Target, a YciI family protein from Streptomyces (possibly a single domain of it): MRFMMLLRTDENAMPAGGPGAELMERMGKLLDEMTAAGVLLDTAGLTSSTQGTRLRLSGGRITAAEGPFQEAGEVIGGYALIRAGSQQEAVGWAERFLGVHGDAWTLTAEVRQVDEPATVGG

Starting design, a 63-residue minibinder: MSKEERKELRKEFMEAYKKIWDKYKKAKEKGGSNSKKVKDLFSELASLMFLYAAYYLLRKRRQ

Structure prediction before any mutation:
């Protein structure tokens, strides 16, 4: 099964201190574990919402708004596509990813199962 | 990846993070937290951890 992890940032909650070697080491160890388990299928960061466009369809009409987007915690900073056997397992990986950041960051992770095509017969 | 390759990658991303962080601090001191430049640099910092993970995935595929 595949799960999408969407990471949202709060542009107003960035800590005052910079990165420590401990953060990069913790992330490296997690990436080693994810790689050994074959769970990380794809991942990328996204550019600033100042370069983003939001489109809305309503009543057959499309409207567009250019960034920046002003809602705290609404900015998608990146994503990861994860192979896991259950929602619980995928959430476990997301918890570890968030935990790597310690108390210096404010992040929200949303974990959603990818809707896979049904296999006919079996 | 070898132990040496993992260590080198970590160092490269730490250096990149420090450079962006220094620009962020300077921009924040000059323009405050709400300037477009500060928000763009913050987004670069947040995105860098995903770039680290993506580069790690690409280095795995080289094997």
């Amino acid at each position: 099964m595949r799960f999408m992890m969407l990471l949202r940032t709060d542009e107003n909650a960035m800590p005052a201190g910079g990165p420590g070697a401990e953060l990069m080491e913790r992330m490296g160890k997690l990436l080693d574990e994810m790689t050994a388990a074959g769970v990380l299928l794809d991942t990328a960061g996204l550019t600033s919402s100042t370069q983003g466009t939001r489109l809305r369809l309503s009543g057959g009409r499309i409207t567009a708004a250019e960034g920046p987007f002003q809602e705290a915690g609404e900015v998608i900073g990146g994503y990861a596509l994860i192979r896991a056997g259950s929602q619980q397992e995928a959430v476990g990986w997301a918890e570890r990813f968030l935990g790597v950041h310690g108390d210096a960051w404010t992040l929200t992770a949303e974990v959603r199962q990818v809707d896979e095509p049904a296999t006919v017969g079996g | 990846m070898s132990k040496e390759e993992r260590k080198e990658l970590r160092k490269e991303f730490m250096e990149a993070y420090k450079k962006i962080w220094d620009k962020y601090k300077k921009a924040k001191e000059k323009g405050g937290s709400n300037s477009k430049k500060v928000k763009d640099l913050f987004s670069e910092l947040a995105s860098l951890m995903f770039l680290y993970a993506a580069y790690y995935l690409l280095r795995k595929r080289r094997q």

The site lay where the target's helices met its β-strands. The helical side supplied L23, M24, M27, L31 and D32, the strands supplied L7, T9, D42 to G45 and V75 to Y79, and loops carried P15, S48 and W105. The binder had two helices, and at the outset it could not be placed reliably on the target. All structures and binding effects described here were computed, and none was measured.

## Step 1: Y52F

Y52F removed the hydroxyl from a tyrosine in the binder's second helix, whose partners on the target were unknown. The predicted effect was negative, and the starting design stayed. The variant had no dependable placement either, so contacts could not explain the decline.

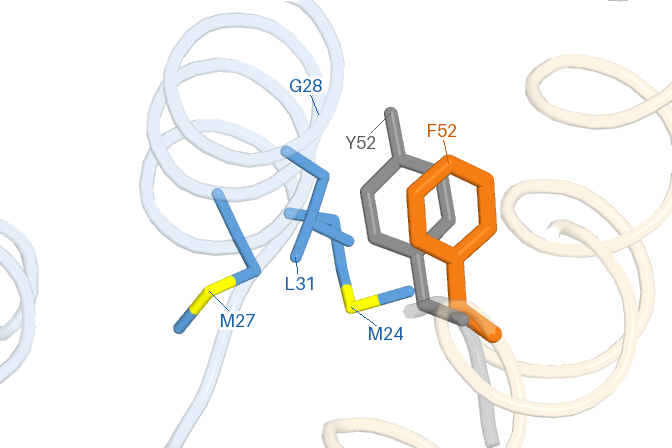
Y52F near target M24, M27, G28 and L31, with the old side chain gray, the new one orange and target residues blue. Only one of the repeated predictions is pictured each time, with dashes for its possible hydrogen bonds; the description keeps to bonds found in a majority of the models.

## Step 2: R6K, W21E and F50N

R6K and W21E altered the first helix and F50N the second, all at positions without established contacts. Predicted binding was weaker, and the set was dropped. The binding geometry remained uncertain. Trading two aromatics for polar residues may have removed useful nonpolar surface, but the substitutions were not separated.

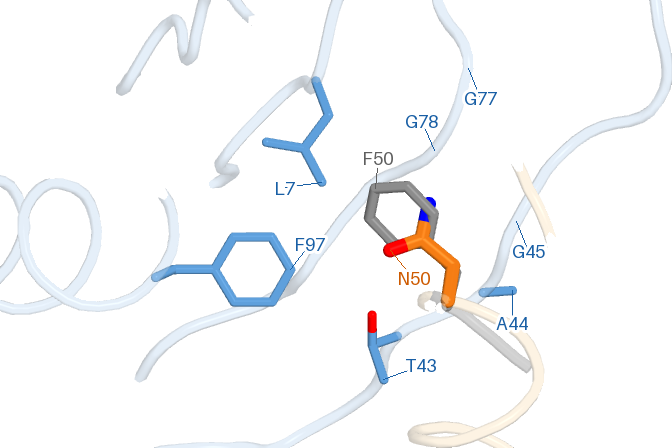
F50N with target L7, T43 to G45, G77, G78 and F97.

## Step 3: A53R

A53R put a long, charged side chain in place of a second-helix alanine with no known partner. The variant was inferior by the score and was discarded. It too lacked a trustworthy pose, leaving it open whether bulk or charge was responsible.

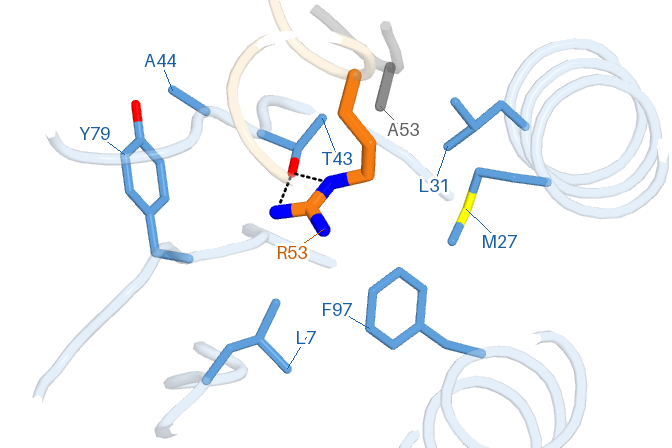
A53R among target residues including M27, L31, T43 and F97.

## Step 4: Y24F and L57H

Y24F took a hydroxyl off the first helix, while L57H made the second more polar. Neither old residue had contacts that could be assigned. The pair was expected to reduce affinity, so the starting design remained. With the complex still unresolved, no structural cause could be identified.

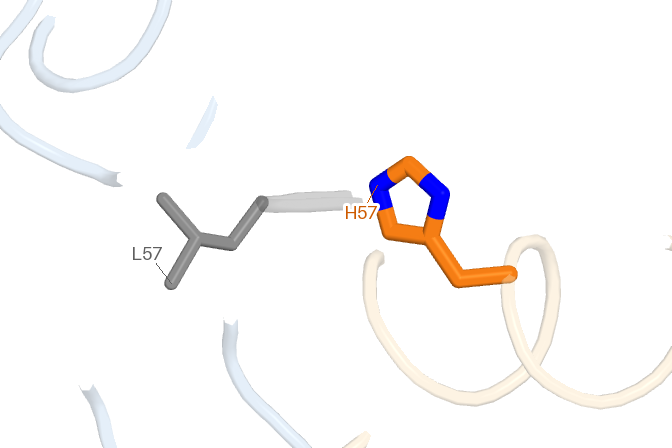
L57H with the old binder laid onto the new pose, and no target residue near enough to draw.

## Step 5: K36L and A53S

In the second helix, K36L removed a charge and A53S added a hydroxyl, again at positions with unknown partners. Predicted binding was about the same, and neither was kept. Since the binder still had no settled position, this said little about what either site tolerated.

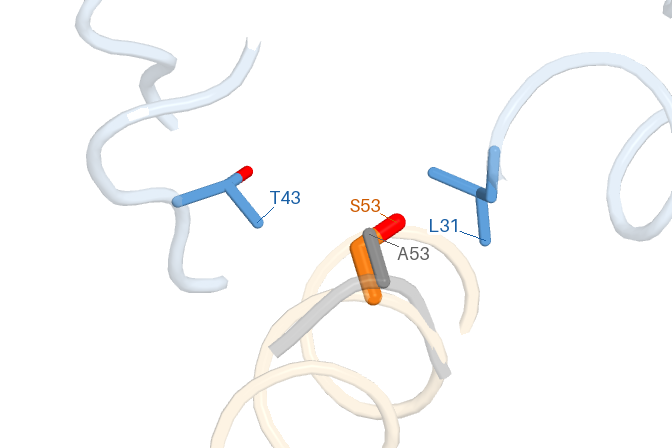
A53S beside target L31 and T43.

## Step 6: K39R and M49P

K39R exchanged one positive side chain for another, and M49P put proline inside the second helix. Neither old residue had a defined contact. The predicted effect was positive, and this became the best design so far.

The binder now had a credible pose. R39 grazed target S48, P68 and F69, while P49 brushed target M27 and H101. Such light contacts hardly explained the gain. Proline lacks a backbone NH and often bends a helix, which may have helped this one fit, though R39 could also have contributed.

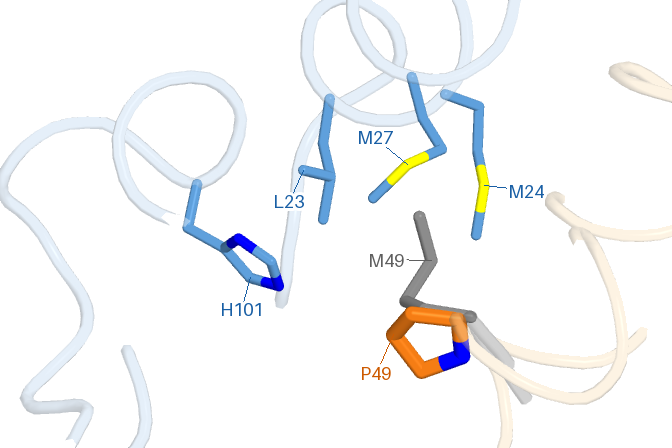
M49P with target L23, M24, M27 and H101.

## Step 7: A53S and L57N

Binder A53 rested against target L31, and binder L57 against target D42. A53S and L57N made both positions polar. Predicted binding was weaker, and the step 6 design stayed. The variant could no longer be placed reliably. Polar groups are costly to bury without hydrogen-bond partners, a plausible problem at either position.

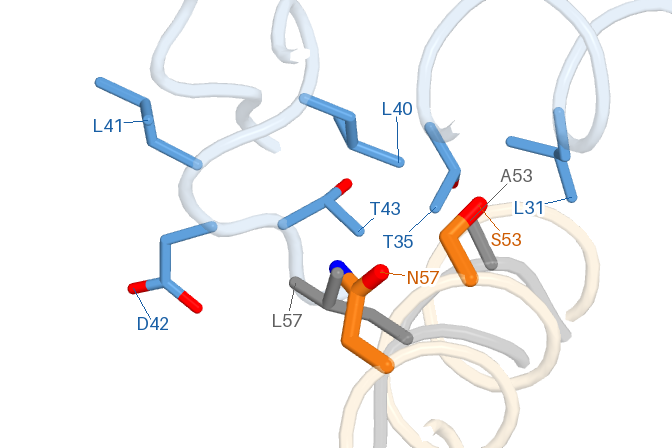
A53S and L57N with target L31, T35 and L40 to T43.

## Step 8: S47A

S47A removed the hydroxyl from a second-helix serine lying against target G45. The predicted effect was neutral, and serine was retained. Alanine made the same contact, suggesting that a small side chain sufficed over this glycine. Elsewhere, the salt bridge from binder R10 to target E25 disappeared without an evident net cost.

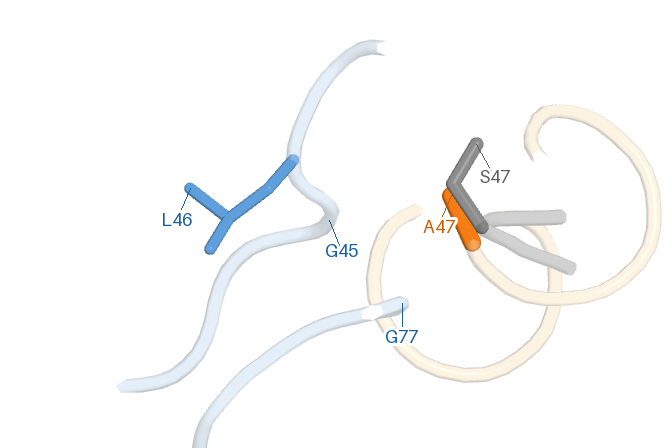
S47A next to target G45, L46 and G77.

## Step 9: L57Y

L57Y placed an aromatic ring late in the second helix, where leucine touched target D42. It was expected to reduce affinity and was not kept. The pose became uncertain again. Histidine, asparagine and tyrosine had now all appeared here in poorer designs, consistent with a preference for an aliphatic side chain, although only tyrosine was tried alone.

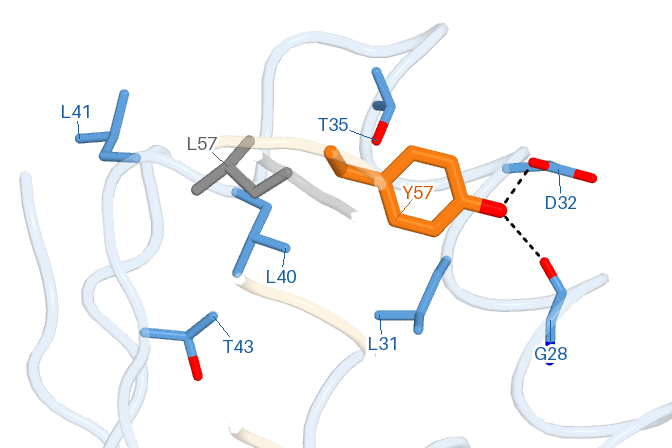
L57Y with target residues including L31, D32, T35 and L40.

## Step 10: A46L

Binder A46, in the second helix, only just reached target T9, V75 and G77. A46L extended it into a branched hydrophobic side chain. The result was superior by the score and became the best design so far.

Leucine sat firmly against those same strand residues, probably filling space that alanine had left empty. Binder L48, F50 and Y56 also gained contacts with target M24, M5 and T35, respectively. The salt bridge from binder R10 to target E25 was lost, as was the contact between binder M14 and target G20.

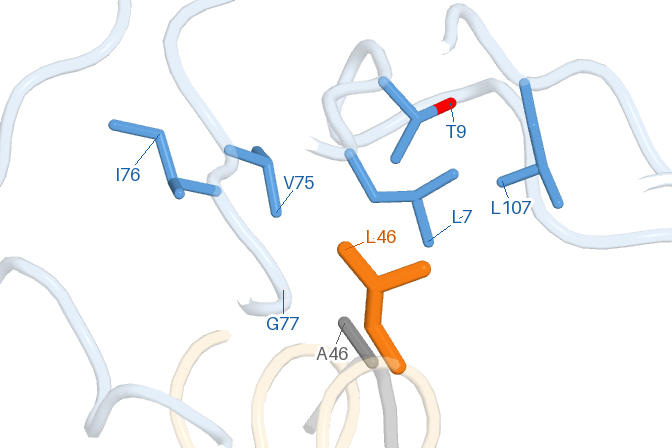
A46L with target L7, T9, V75 to G77 and L107.

## Step 11: R39I, D40H and A53V

Binder R39 leaned on target P68, D40 hydrogen-bonded to target S48 and T50, and A53 touched target L31. R39I, D40H and A53V changed all of them. The predicted effect was negative, leaving the step 10 design in place.

I39 lay against target T50 and Q70, H40 kept the bond to T50 but lost S48, and V53 reached target M27 and T43 as well as L31. Meanwhile, binder K36, F50 and A54 lost contacts with target T50, M5 and T43, respectively. The missing hydrogen bond or crowding by valine may have outweighed the new packing.

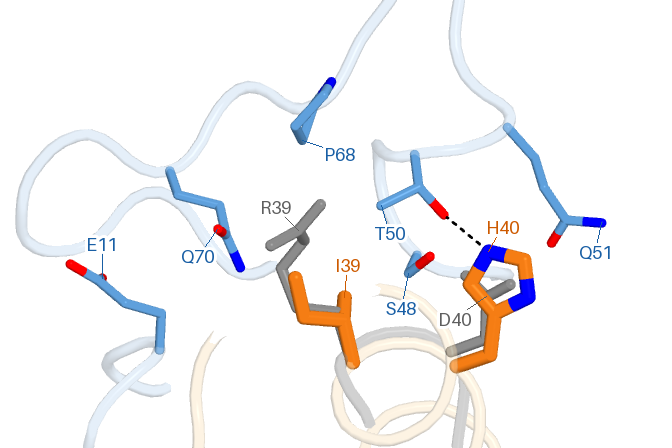
D40H and R39I with target residues including E11, S48, T50, P68 and Q70.

## Step 12: L51V

L51V shortened a second-helix leucine that merely skimmed target G45. Predicted binding was stronger, and valine was carried forward.

V51 touched G45 just as lightly, so its own contacts did not account for the gain. Elsewhere, binder Y17 formed a hydrogen bond to target W105, and binder R39 a salt bridge with target E11. The smaller side chain may have let the helices settle differently.

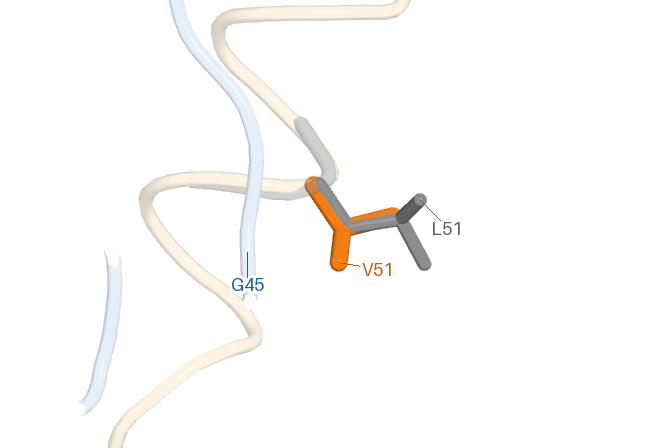
L51V beside target G45.

## Step 13: K18D and K60Q

K18D reversed a charge in the first helix, where lysine grazed target P19. K60Q neutralized a second-helix lysine resting on target T35. The pair was expected to enhance affinity, and both were kept.

D18 brushed target G20, while Q60 made only faint contact with T35. Binder Y17 gained packing against target G20, and P49 against target L23 and M24, although Y17 lost its bond to target W105 and binder W21 left target P19. A closer fit to the target helix, or less positive charge on a lysine-rich binder, might explain the result.

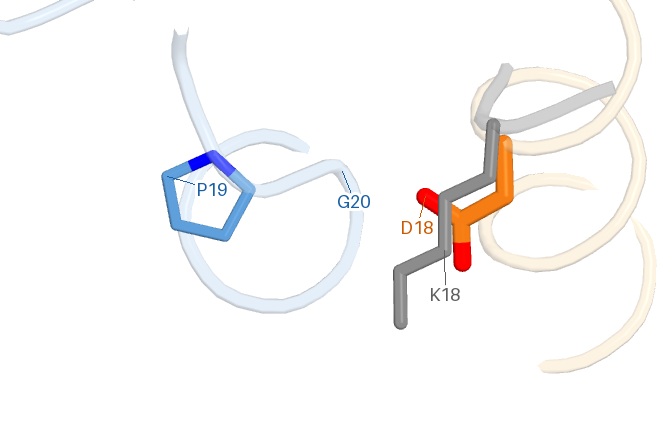
K18D near target P19 and G20.

## Step 14: P49L and V51I

Binder P49 nestled against target L23, M24 and M27, while V51 skimmed target G45. P49L and V51I enlarged both. Predicted binding was far weaker, and the step 13 design stayed.

L49 kept L23 and M24 but exchanged M27 for H101, and I51 still scarcely reached G45. Binder W21 and F42 came away from target P15, and F42 from target W105, despite new contacts elsewhere, including binder L45 with target M14. Removing proline may have reshaped the helix, though isoleucine's share was unknown.

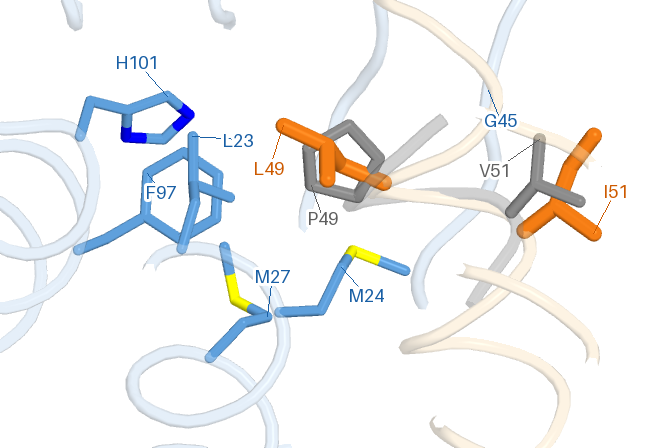
P49L and V51I with target L23, M24, M27, G45, F97 and H101.

## Step 15: P49L and F50L

P49L, at the contact with target L23, M24 and M27, was paired with F50L. Binder F50 spread across target M5, L7, A44, G45, G77 to Y79 and F97. The predicted effect was strongly negative, and both were rejected.

No reliable pose survived. Leucine probably could not cover the glycine-rich sheet as a flat ring did. P49L was also common to both large declines, pointing toward a role for proline without isolating it.

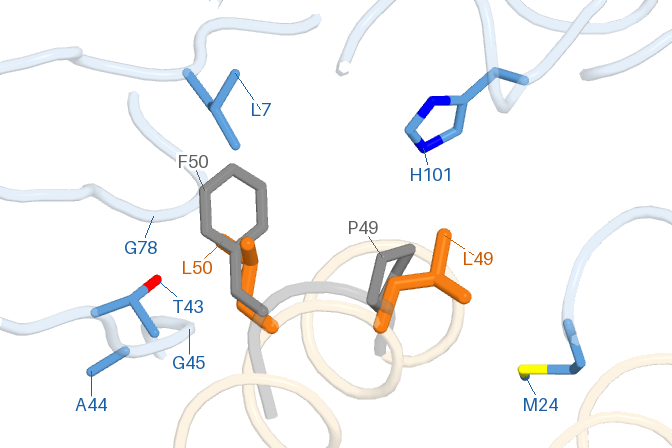
F50L and P49L with target residues including L7, M24, G45, G78 and H101.

## Step 16: R6K, M14I and F42H

In the first helix, binder R6 formed a salt bridge with target D32, and binder M14 touched target A21 and M24. In the second, F42 contacted target T9, E11, M14, P15, V75 and W105. With R6K, M14I and F42H, the design was superior by the score and became the best so far.

K6 preserved the salt bridge, I14 added target G20, and H42 gave up T9 and V75. Binder Y24 gained target P15, while F50 lost target G45. Better packing along the first helix may have helped, but no single substitution could be credited.

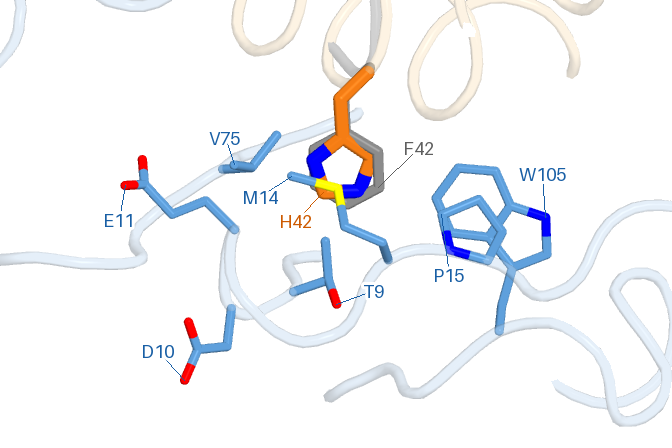
F42H with target T9 to E11, M14, P15, V75 and W105.

## Step 17: K37E and H42F

K37E reversed a second-helix charge that had no persistent target partner. H42F restored phenylalanine where histidine touched target E11, M14, P15 and W105. Predicted binding was essentially unchanged, and the step 16 design was retained.

E37 made no lasting contact either. F42 traded E11 and M14 for T9 and V75, keeping P15 and W105. Either ring seemed acceptable, unless the two substitutions offset each other.

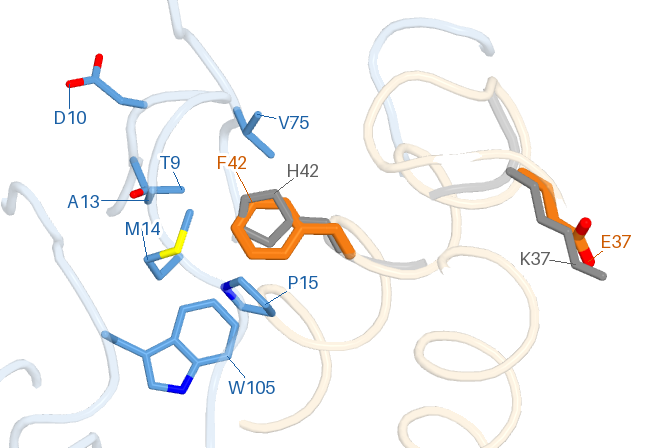
H42F and K37E, with target residues including T9, M14, P15, V75 and W105.

## Step 18: L46S and Y52W

Binder L46 sat against target L7, R8, T9, V75, G77 and W105, while Y52 lay along target M24, M27, G28 and L31. L46S shrank the former and Y52W enlarged the latter. The pair was expected to reduce affinity greatly and was dropped.

W52 kept tyrosine's partners, but S46 retained only W105. Binder H42 lost target E11 and P49 lost target M24, while F50 regained target G45. Emptying the space that leucine filled was the likeliest cause, in agreement with step 10, though tryptophan may have contributed.

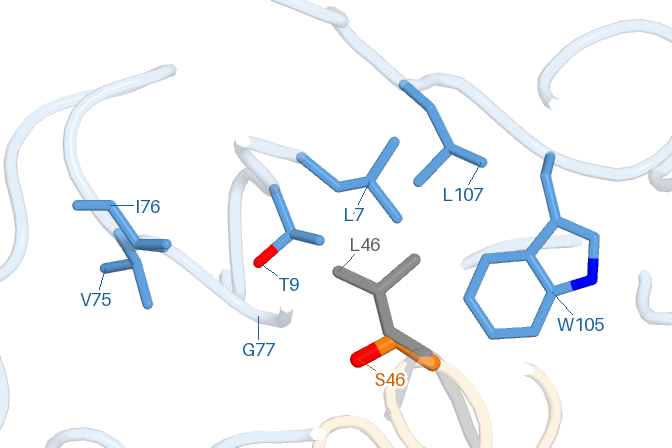
L46S with target L7, T9, V75 to G77, W105 and L107.

## What the predictions favor

The best design overall came from step 16 and carried R6K, M14I, K18D, K39R, F42H, A46L, M49P, L51V and K60Q. Its predicted binding was far stronger than at the start, with a confidently modelled interface.

Final design: MSKEEKKELRKEFIEAYDKIWDKYKKAKEKGGSNSKKVRDLHSELLSLPFVYAAYYLLRQRRQ

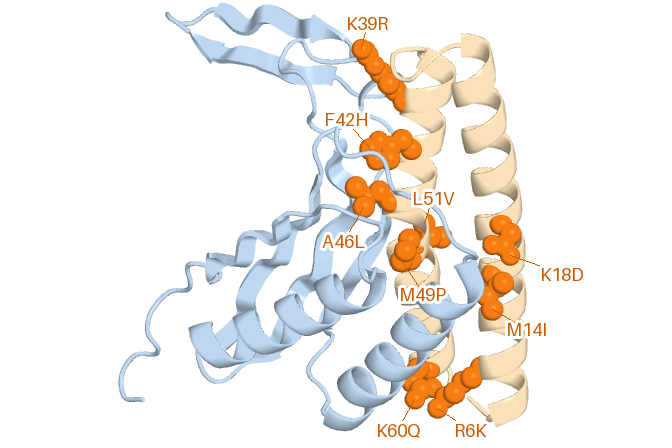
The final complex, with the target pale blue, the binder pale orange and side chains that differ from the start as orange spheres.

The predictions favor a hydrophobic second helix laid across the target's sheet. Binder position 46 wants a leucine-sized side chain against target L7, T9 and V75, and position 50 appears to want a flat aromatic over G77 and G78. Proline at binder 49 and tyrosine at 52 suit the target helix around M24. The models also favor serine or alanine at binder 47, valine at 51, alanine at 53 and leucine at 57, and accept histidine or phenylalanine at 42.

Around that core, binder I14 and Y17 cover target G20 and M24, and W21 and Y24 cover the P15 loop. Polar partners complete the modelled interface: binder K6 and Y56 with target D32, R39 with target E11, D40 with target S48 and T50, and D18 with the backbone of target G20.

The predictions argue against a small residue at binder 46, arginine at 53 and tyrosine at 57. On less direct evidence, from substitutions made in combination, they also advise against replacing P49, giving up the ring at 50 or making 57 polar.